Interviewer: The target is a DUF3168 domain-containing protein from Sphingomonas: MTVVGTGGGTGAVRAAVLARLRAQVAVTRVFEGAAAKGTVPFLTLREWSAGDWGTKDRAGRELRIGVAVRDEGESGARAVALAAEAEAALLSLPSVSGWRVVTAVPVRNVLLNEGQTGRGTARWVVLVDVRVRIMEEA

The starting minibinder is: GYSFEKYESDDGYYKLKIYDKDGNLIASLSASKEEFDQSVIELYAKYFKNNPEMLEELKEFLAQ

Modelled complex:
Amino acid sequence: MTVVGTGGGTGAVRAAVLARLRAQVAVTRVFEGAAAKGTVPFLTLREWSAGDWGTKDRAGRELRIGVAVRDEGESGARAVALAAEAEAALLSLPSVSGWRVVTAVPVRNVLLNEGQTGRGTARWVVLVDVRVRIMEEA
Amino acid sequence: GYSFEKYESDDGYYKLKIYDKDGNLIASLSASKEEFDQSVIELYAKYFKNNPEMLEELKEFLAQ
Repeated sequence: MTVVGTGGGTGAVRAAVLARLRAQVAVTRVFEGAAAKGTVPFLTLREWSAGDWGTKDRAGRELRIGVAVRDEGESGARAVALAAEAEAALLSLPSVSGWRVVTAVPVRNVLLNEGQTGRGTARWVVLVDVRVRIMEEA
Repeated sequence: GYSFEKYESDDGYYKLKIYDKDGNLIASLSASKEEFDQSVIELYAKYFKNNPEMLEELKEFLAQ
């Protein structure tokens, strides 16, 4: 019996990324989707795209993975620290479900003060984007 | 008005910092050279569109 290959979509990789973020980033919750509301600090997986990167002989994907860490307070220091945890988790992503991670590099890191939440506090967001190239294991 | 710093790090990332008139950091961007312009456009469109004074000053700064 021929086993259907694990290639095609990157859904198992996305699930592994979410699980890794939930395990390694000390936020109250990790959400899927850009328009999340919740108890700060929290993280959203806000960007997931996959493009073809492979060779003739082997399937490959280039992933753009973007997260946002949101917090509130007088400084953005906690959001920055949590975003660093998230970046480290994404840059050290292990091989998953028949995909080998070939490279992972930071693309951008953005700290933003989004305004006030009552007197003396601010809304903070840190955006982290990485590019991950994966290749089907032989 | 607002203050801005732009520089390139030794590892080739472009950095942009935005300060309000009291000197408080309100945005800090680090992006690869190929991503930098798109990241600035995204900041305009998603995060700063309701601050037209800052956006005009930033455009002027980046045009230098």

Designer: All structures and outcomes here are computed, and none is measured experimentally.

Interviewer: What does S30Y do in the first round?

Designer: It ranks lower than the start. Position 30, on the binder's third strand, makes a backbone hydrogen bond with target N109 as either serine or tyrosine. The ring adds bulk without a new contact.

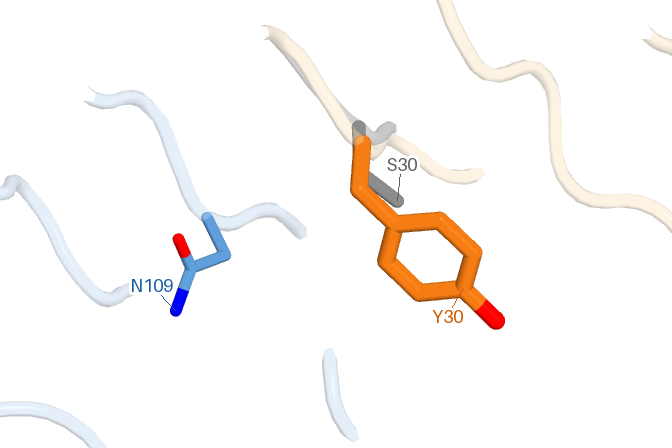
S30Y beside target N109, with the old side chain gray, the new one orange and target residues blue. Each close-up shows one of several predicted models, with close polar atoms joined by dashes; a bond that most other predictions lack is treated as absent in the text.

Interviewer: And E34R+S39H+E42P?

Designer: Predicted affinity is lower. These replacements in the binder's first helix remove E34's salt bridge to target R131, along with S39's hydrogen bond and E42's salt bridge to target R108. Binder E35 picks up R108, but apparently cannot make up for them.

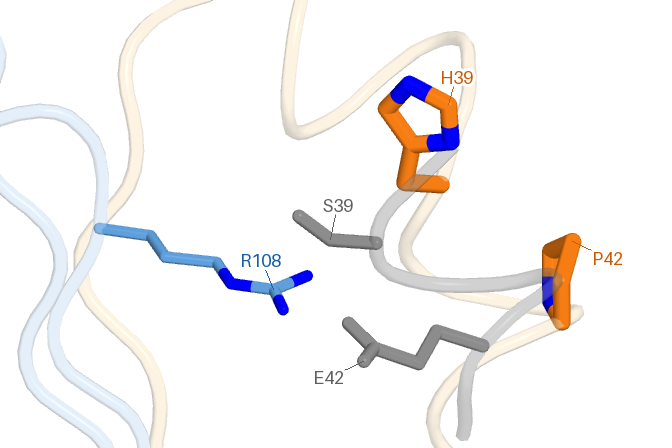
S39H and E42P with target R108.

Interviewer: What about A31L+E35D+L43V?

Designer: It ranks far lower, with no reliable placement on the target. In the parent sequence, strand residue A31 lies against target R108, while in the helix E35 meets target R64 and V107, and L43 meets target L112. This round cannot separate the three replacements.

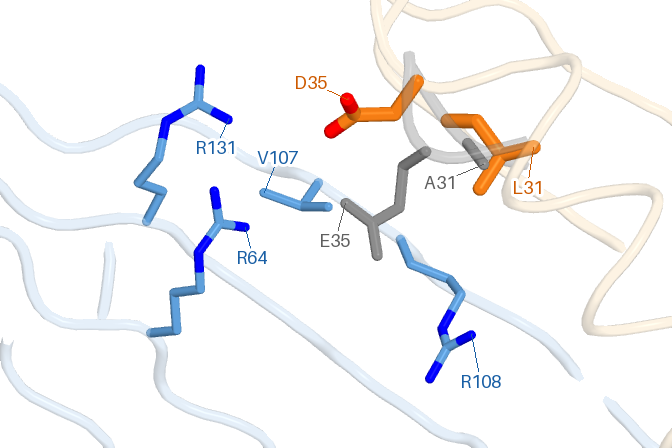
E35D and A31L with target R64, V107, R108 and R131.

Interviewer: How does E35Q fare?

Designer: The modelled interaction gets weaker. Glutamine still touches target V107, but the salt bridge to target R64 disappears. Since the two side chains are similar in size, the charge probably matters.

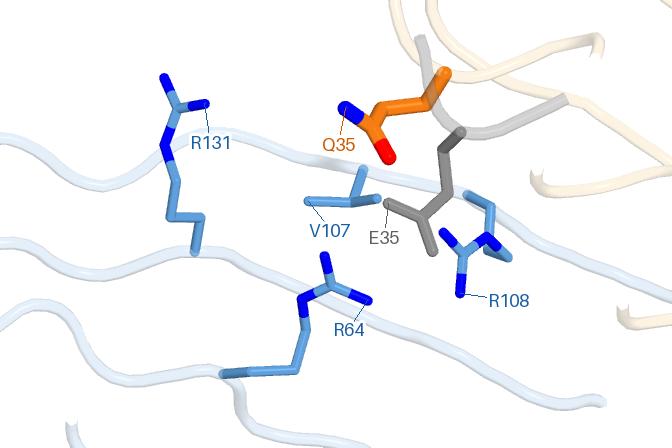
E35Q with target R64, V107, R108 and R131.

Interviewer: Next is S39K+Y47R.

Designer: That is predicted to be very damaging, and the binding position becomes uncertain. In the parent sequence's first helix, S39 hydrogen-bonds to target R108 and Y47 covers target L112 and L127. Positive charges may suit neither the arginine nor the leucines.

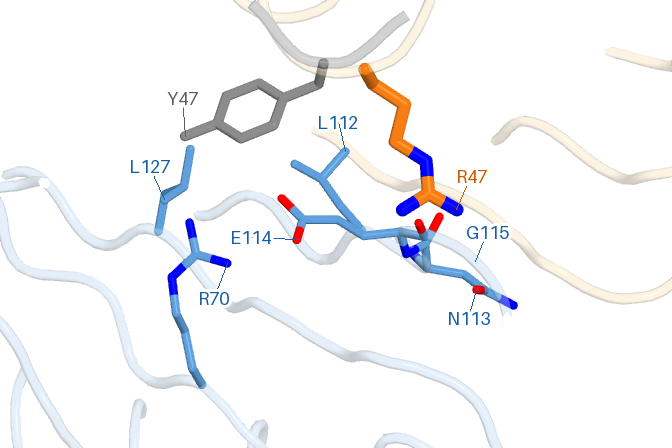
Y47R, laid onto the earlier design's pose, near target L112, E114 and L127.

Interviewer: What happens with E35I+Y47F?

Designer: It is expected to be a weaker binder. Isoleucine touches target V107 and R108 but cannot form the salt bridge to R64. Phenylalanine keeps target L112 and loses L127. Either loss could contribute.

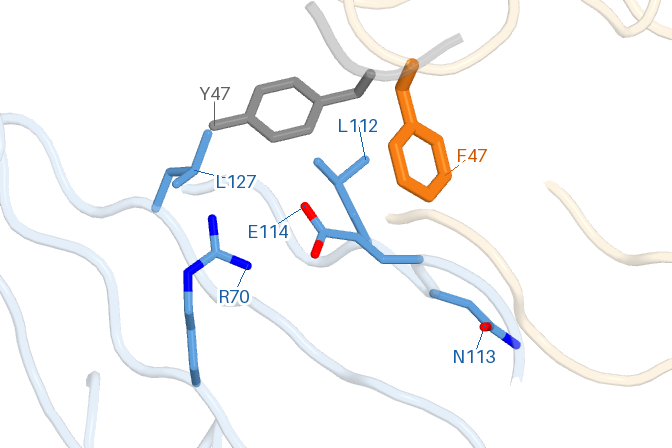
Y47F near target L112, E114 and L127.

Interviewer: And A31L+E35D?

Designer: This ranks much lower, again without a dependable pose. So the earlier collapse does not require L43V. Leucine may be too large where A31 meets target R108, though the shortened acid at 35 could share responsibility.

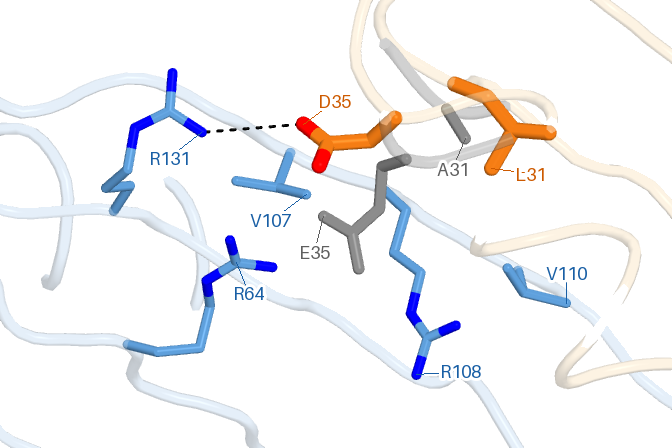
E35D and A31L with target R64, V107, R108 and R131.

Interviewer: How about A27I+E35D?

Designer: Predicted affinity drops. On the third strand, isoleucine rests against target L112, which alanine only grazes, but binder L43 loses its own contact there. Meanwhile, D35 keeps target V107 and pairs with R131 instead of R64.

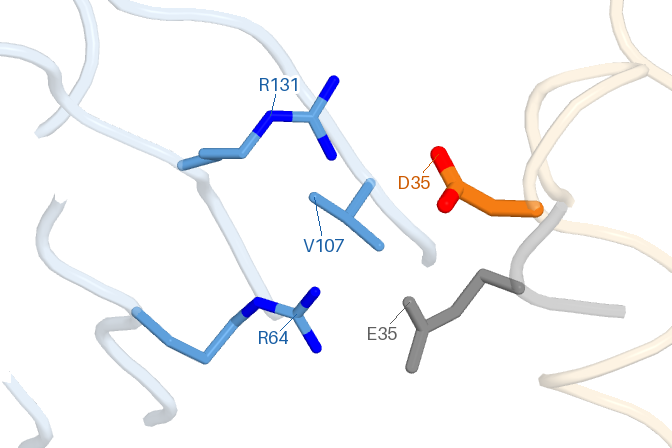
E35D with target R64, V107 and R131.

Interviewer: What comes of E42D+F48M?

Designer: It is predicted to be tolerated, ranking about level, and the parent sequence stays. The shorter acid still pairs with target R108. Loop position 48 loses target L112 and binder Y47 loses L127, perhaps offset as binder K46 reaches target L112 and E114, and binder L25 reaches L111.

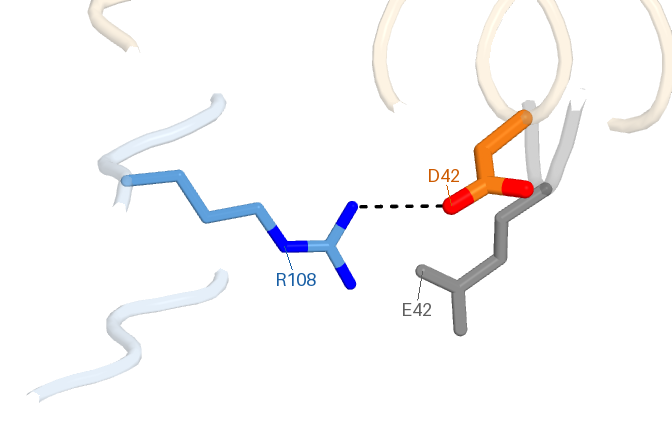
E42D with target R108.

Interviewer: And E35D alone?

Designer: It ranks lower. Aspartate again trades target R64 for R131, and binder S39 loses its hydrogen bond to target R108, so glutamate's length seems to matter too. The penalty is smaller than with A31L+E35D, which points to A31L as the cause of the extra damage.

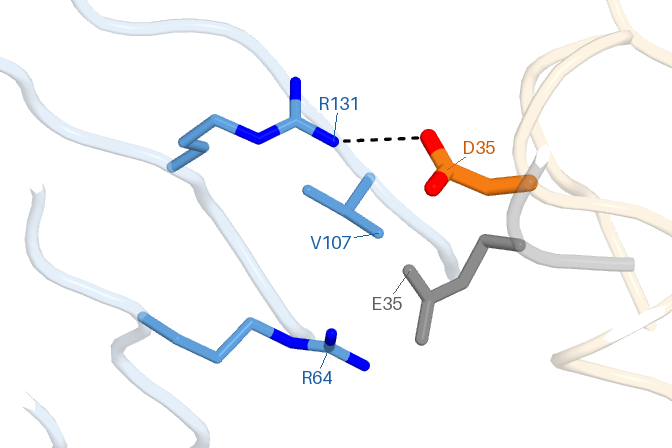
E35D with target R64, V107 and R131.

Interviewer: What does I26L+S28V give?

Designer: The modelled interaction gets stronger, and this becomes the parent sequence. Both third-strand positions keep their backbone hydrogen bonds, 26 with target N113 and 28 with L111. Valine, which favors strands, adds a hydrophobic contact with L111, and binder L25 gains a backbone hydrogen bond to N113. Binder E35 switches from target R64 to R108 and R131, while the side chains at 26 and 43 lose their contacts. Neither replacement can be credited alone.

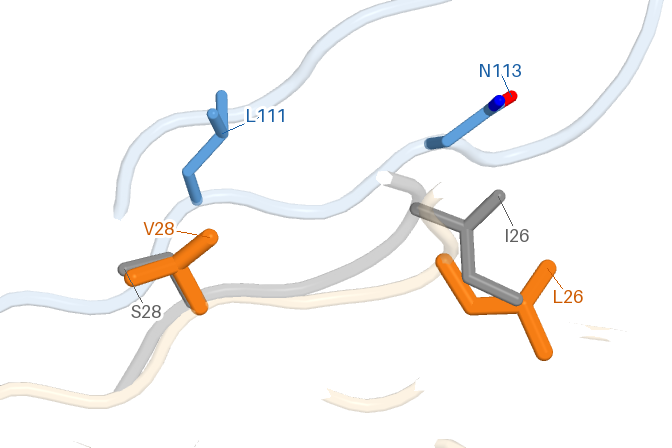
S28V and I26L with target L111 and N113.

Interviewer: From there, Y47W?

Designer: Predicted affinity is essentially unchanged, so it is not kept. Tryptophan covers target L112 and L127 just as tyrosine does, and the larger ring finds no additional partner.

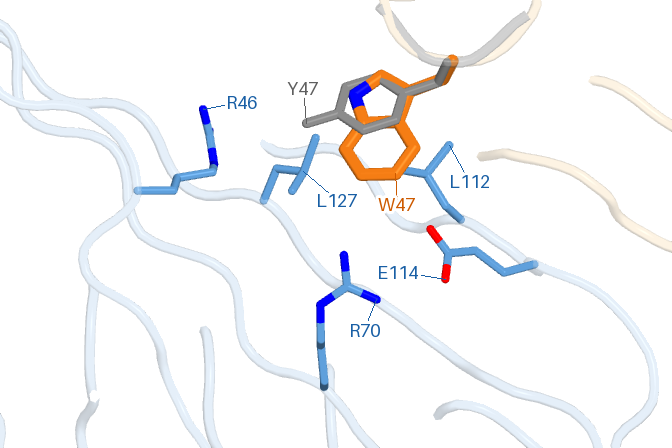
Y47W near target L112, E114 and L127.

Interviewer: What about S30D+K49P?

Designer: The pair is predicted to be damaging. D30 keeps the backbone bond to target N109, and loop position 49 has no lasting target contact either way. Binder S39 and E35 both let go of target R108, with E35 returning to R64. The effect appears indirect.

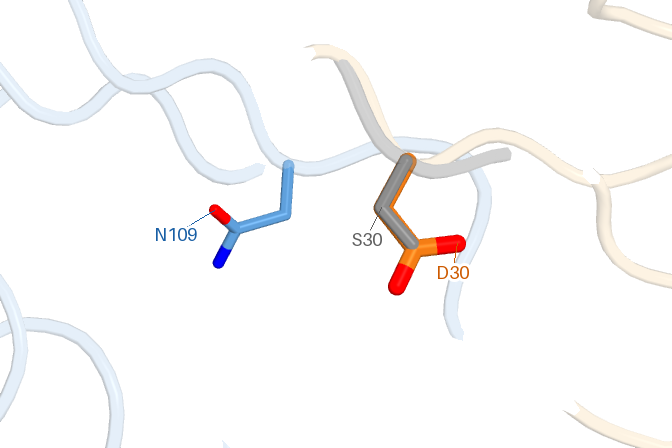
S30D with target N109.

Interviewer: And Y13F+S32L+Y47W?

Designer: This is expected to be a stronger binder, and it becomes the parent sequence. On the second strand, F13 keeps target P106 and adds V107. On the third, L32 lies against V107 and makes a backbone hydrogen bond with it, where the parent's serine hardly reaches it. W47 now also hydrogen-bonds to target E114, and binder E35 trades target R108 for R64. Since Y47W alone is neutral, the gain plausibly involves the hydrophobic cover around V107.

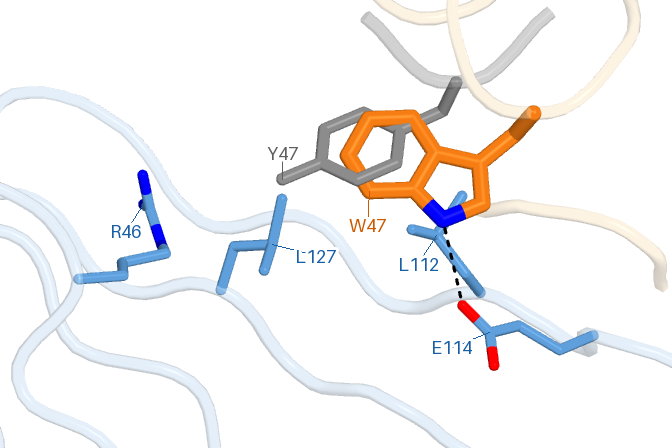
Y47W near target L112, E114 and L127.

Interviewer: How does L25F+L43R turn out?

Designer: It ranks far lower, and no trustworthy complex emerges. In the parent sequence, loop residue L25 makes a backbone hydrogen bond to target N113, and helix residue L43 sits loosely by target V110 and L112. A charge beside those hydrophobic residues may be costly, as may the larger ring at 25.

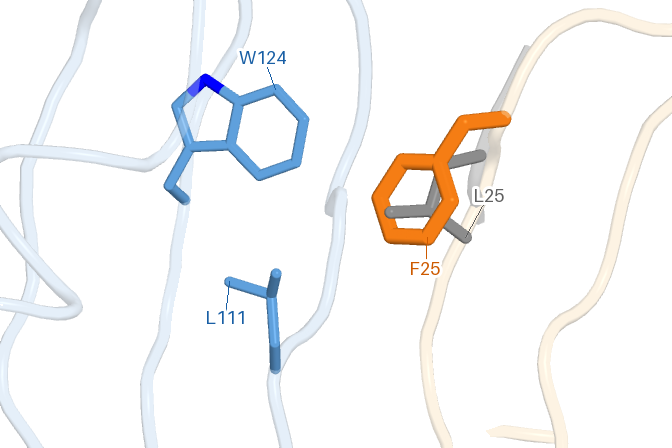
L25F, laid onto the earlier design's pose, near target L111 and W124.

Interviewer: What is the effect of L55I?

Designer: It is predicted to be advantageous and is carried into the parent sequence. Position 55 lies in the binder's second helix, and neither side chain makes a lasting contact with the target. The contacts do not explain the gain.

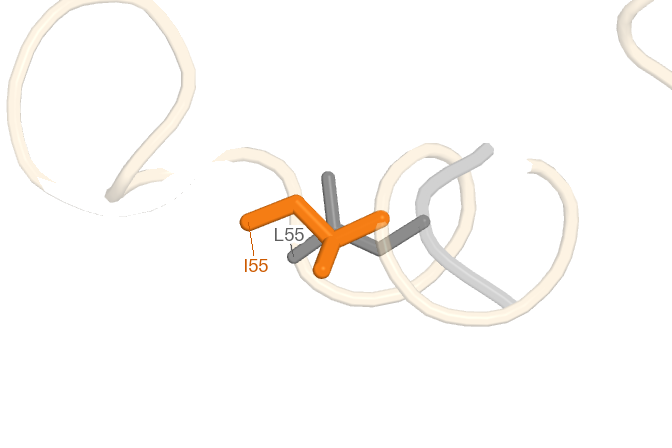
L55I, with no target residue close enough to be drawn.

Interviewer: And F48Y+K49P?

Designer: The modelled interaction gets much weaker. In the loop, Y48 keeps target L112 and adds a hydrogen bond to the N113 backbone, and binder L29 gains target V110. However, binder L25 loses its bond to N113, and E35 its salt bridge to target R131. Proline, still away from the target, may distort the loop. Both rounds containing K49P rank lower, but neither isolates it.

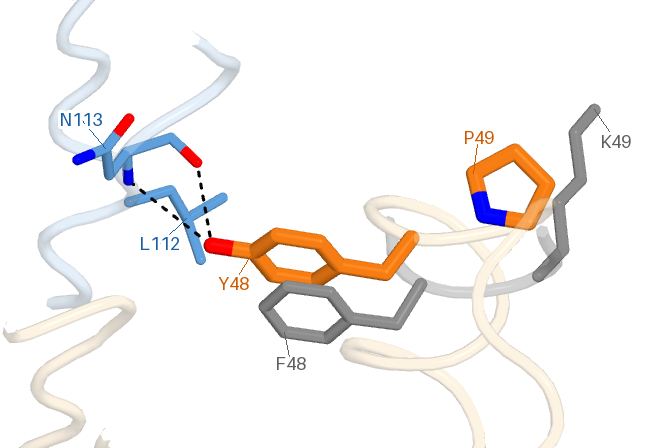
F48Y and K49P near target L112 and N113.

Interviewer: What about A27V+L32T?

Designer: Predicted affinity is far lower, and the binder sits in a different pose. Position 27 moves from the edge of target L111 and L112 to V105. T32 loses leucine's backbone bond and side-chain contact with target V107, and only brushes R100. These third-strand replacements seem to upset the strand pairing.

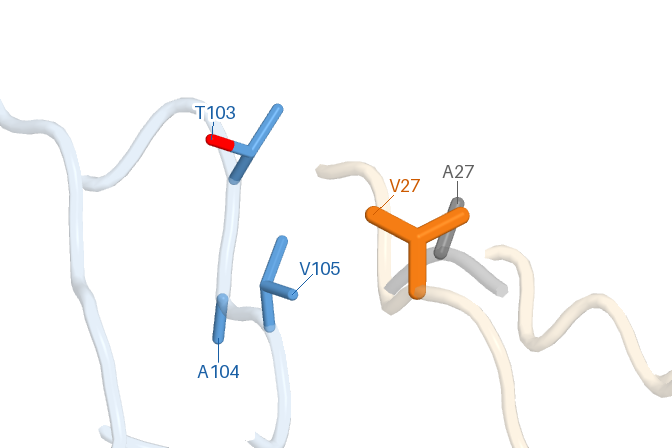
A27V, with the old binder laid onto the new pose, near target T103, A104 and V105.

Interviewer: Which design is best overall?

Designer: The one carrying Y13F+I26L+S28V+S32L+Y47W+L55I ranks far higher than the start, with a confidently predicted interface: GYSFEKYESDDGFYKLKIYDKDGNLLAVLSALKEEFDQSVIELYAKWFKNNPEMIEELKEFLAQ

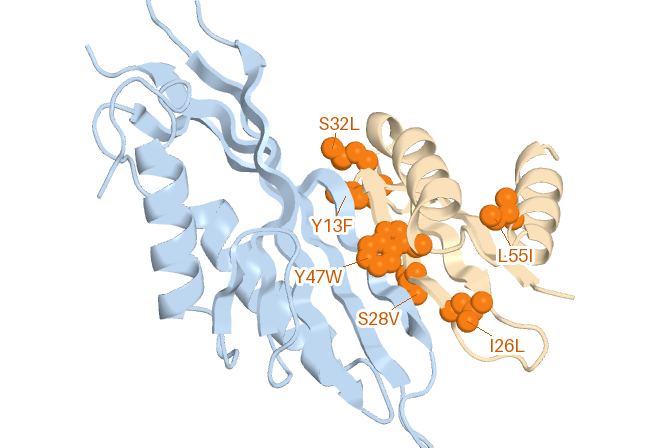
The final complex, with the target pale blue, the binder pale orange and side chains that differ from the start as orange spheres.

Interviewer: So what does this target want from a binder?

Designer: The predictions favor a strand that pairs backbone to backbone with the target's, binder positions 26, 28, 30 and 32 meeting target N113, L111, N109 and V107. They favor hydrophobic side chains alongside it: V28 against target L111, F13 and L32 around V107, and aromatic rings at 47 and 48 over L112, with 47 also reaching L127. For the target's arginines, they favor glutamate at 35 facing R64 and R131, serine at 39 and an acid at 42 facing R108, and a small alanine at 31.

They disfavor leucine at 31, tyrosine at 30, and shortening or neutralizing E35. On the weaker evidence of combined replacements, they also argue against positive charges at 39, 43 and 47, prolines at 42 and 49, and branched side chains at 27.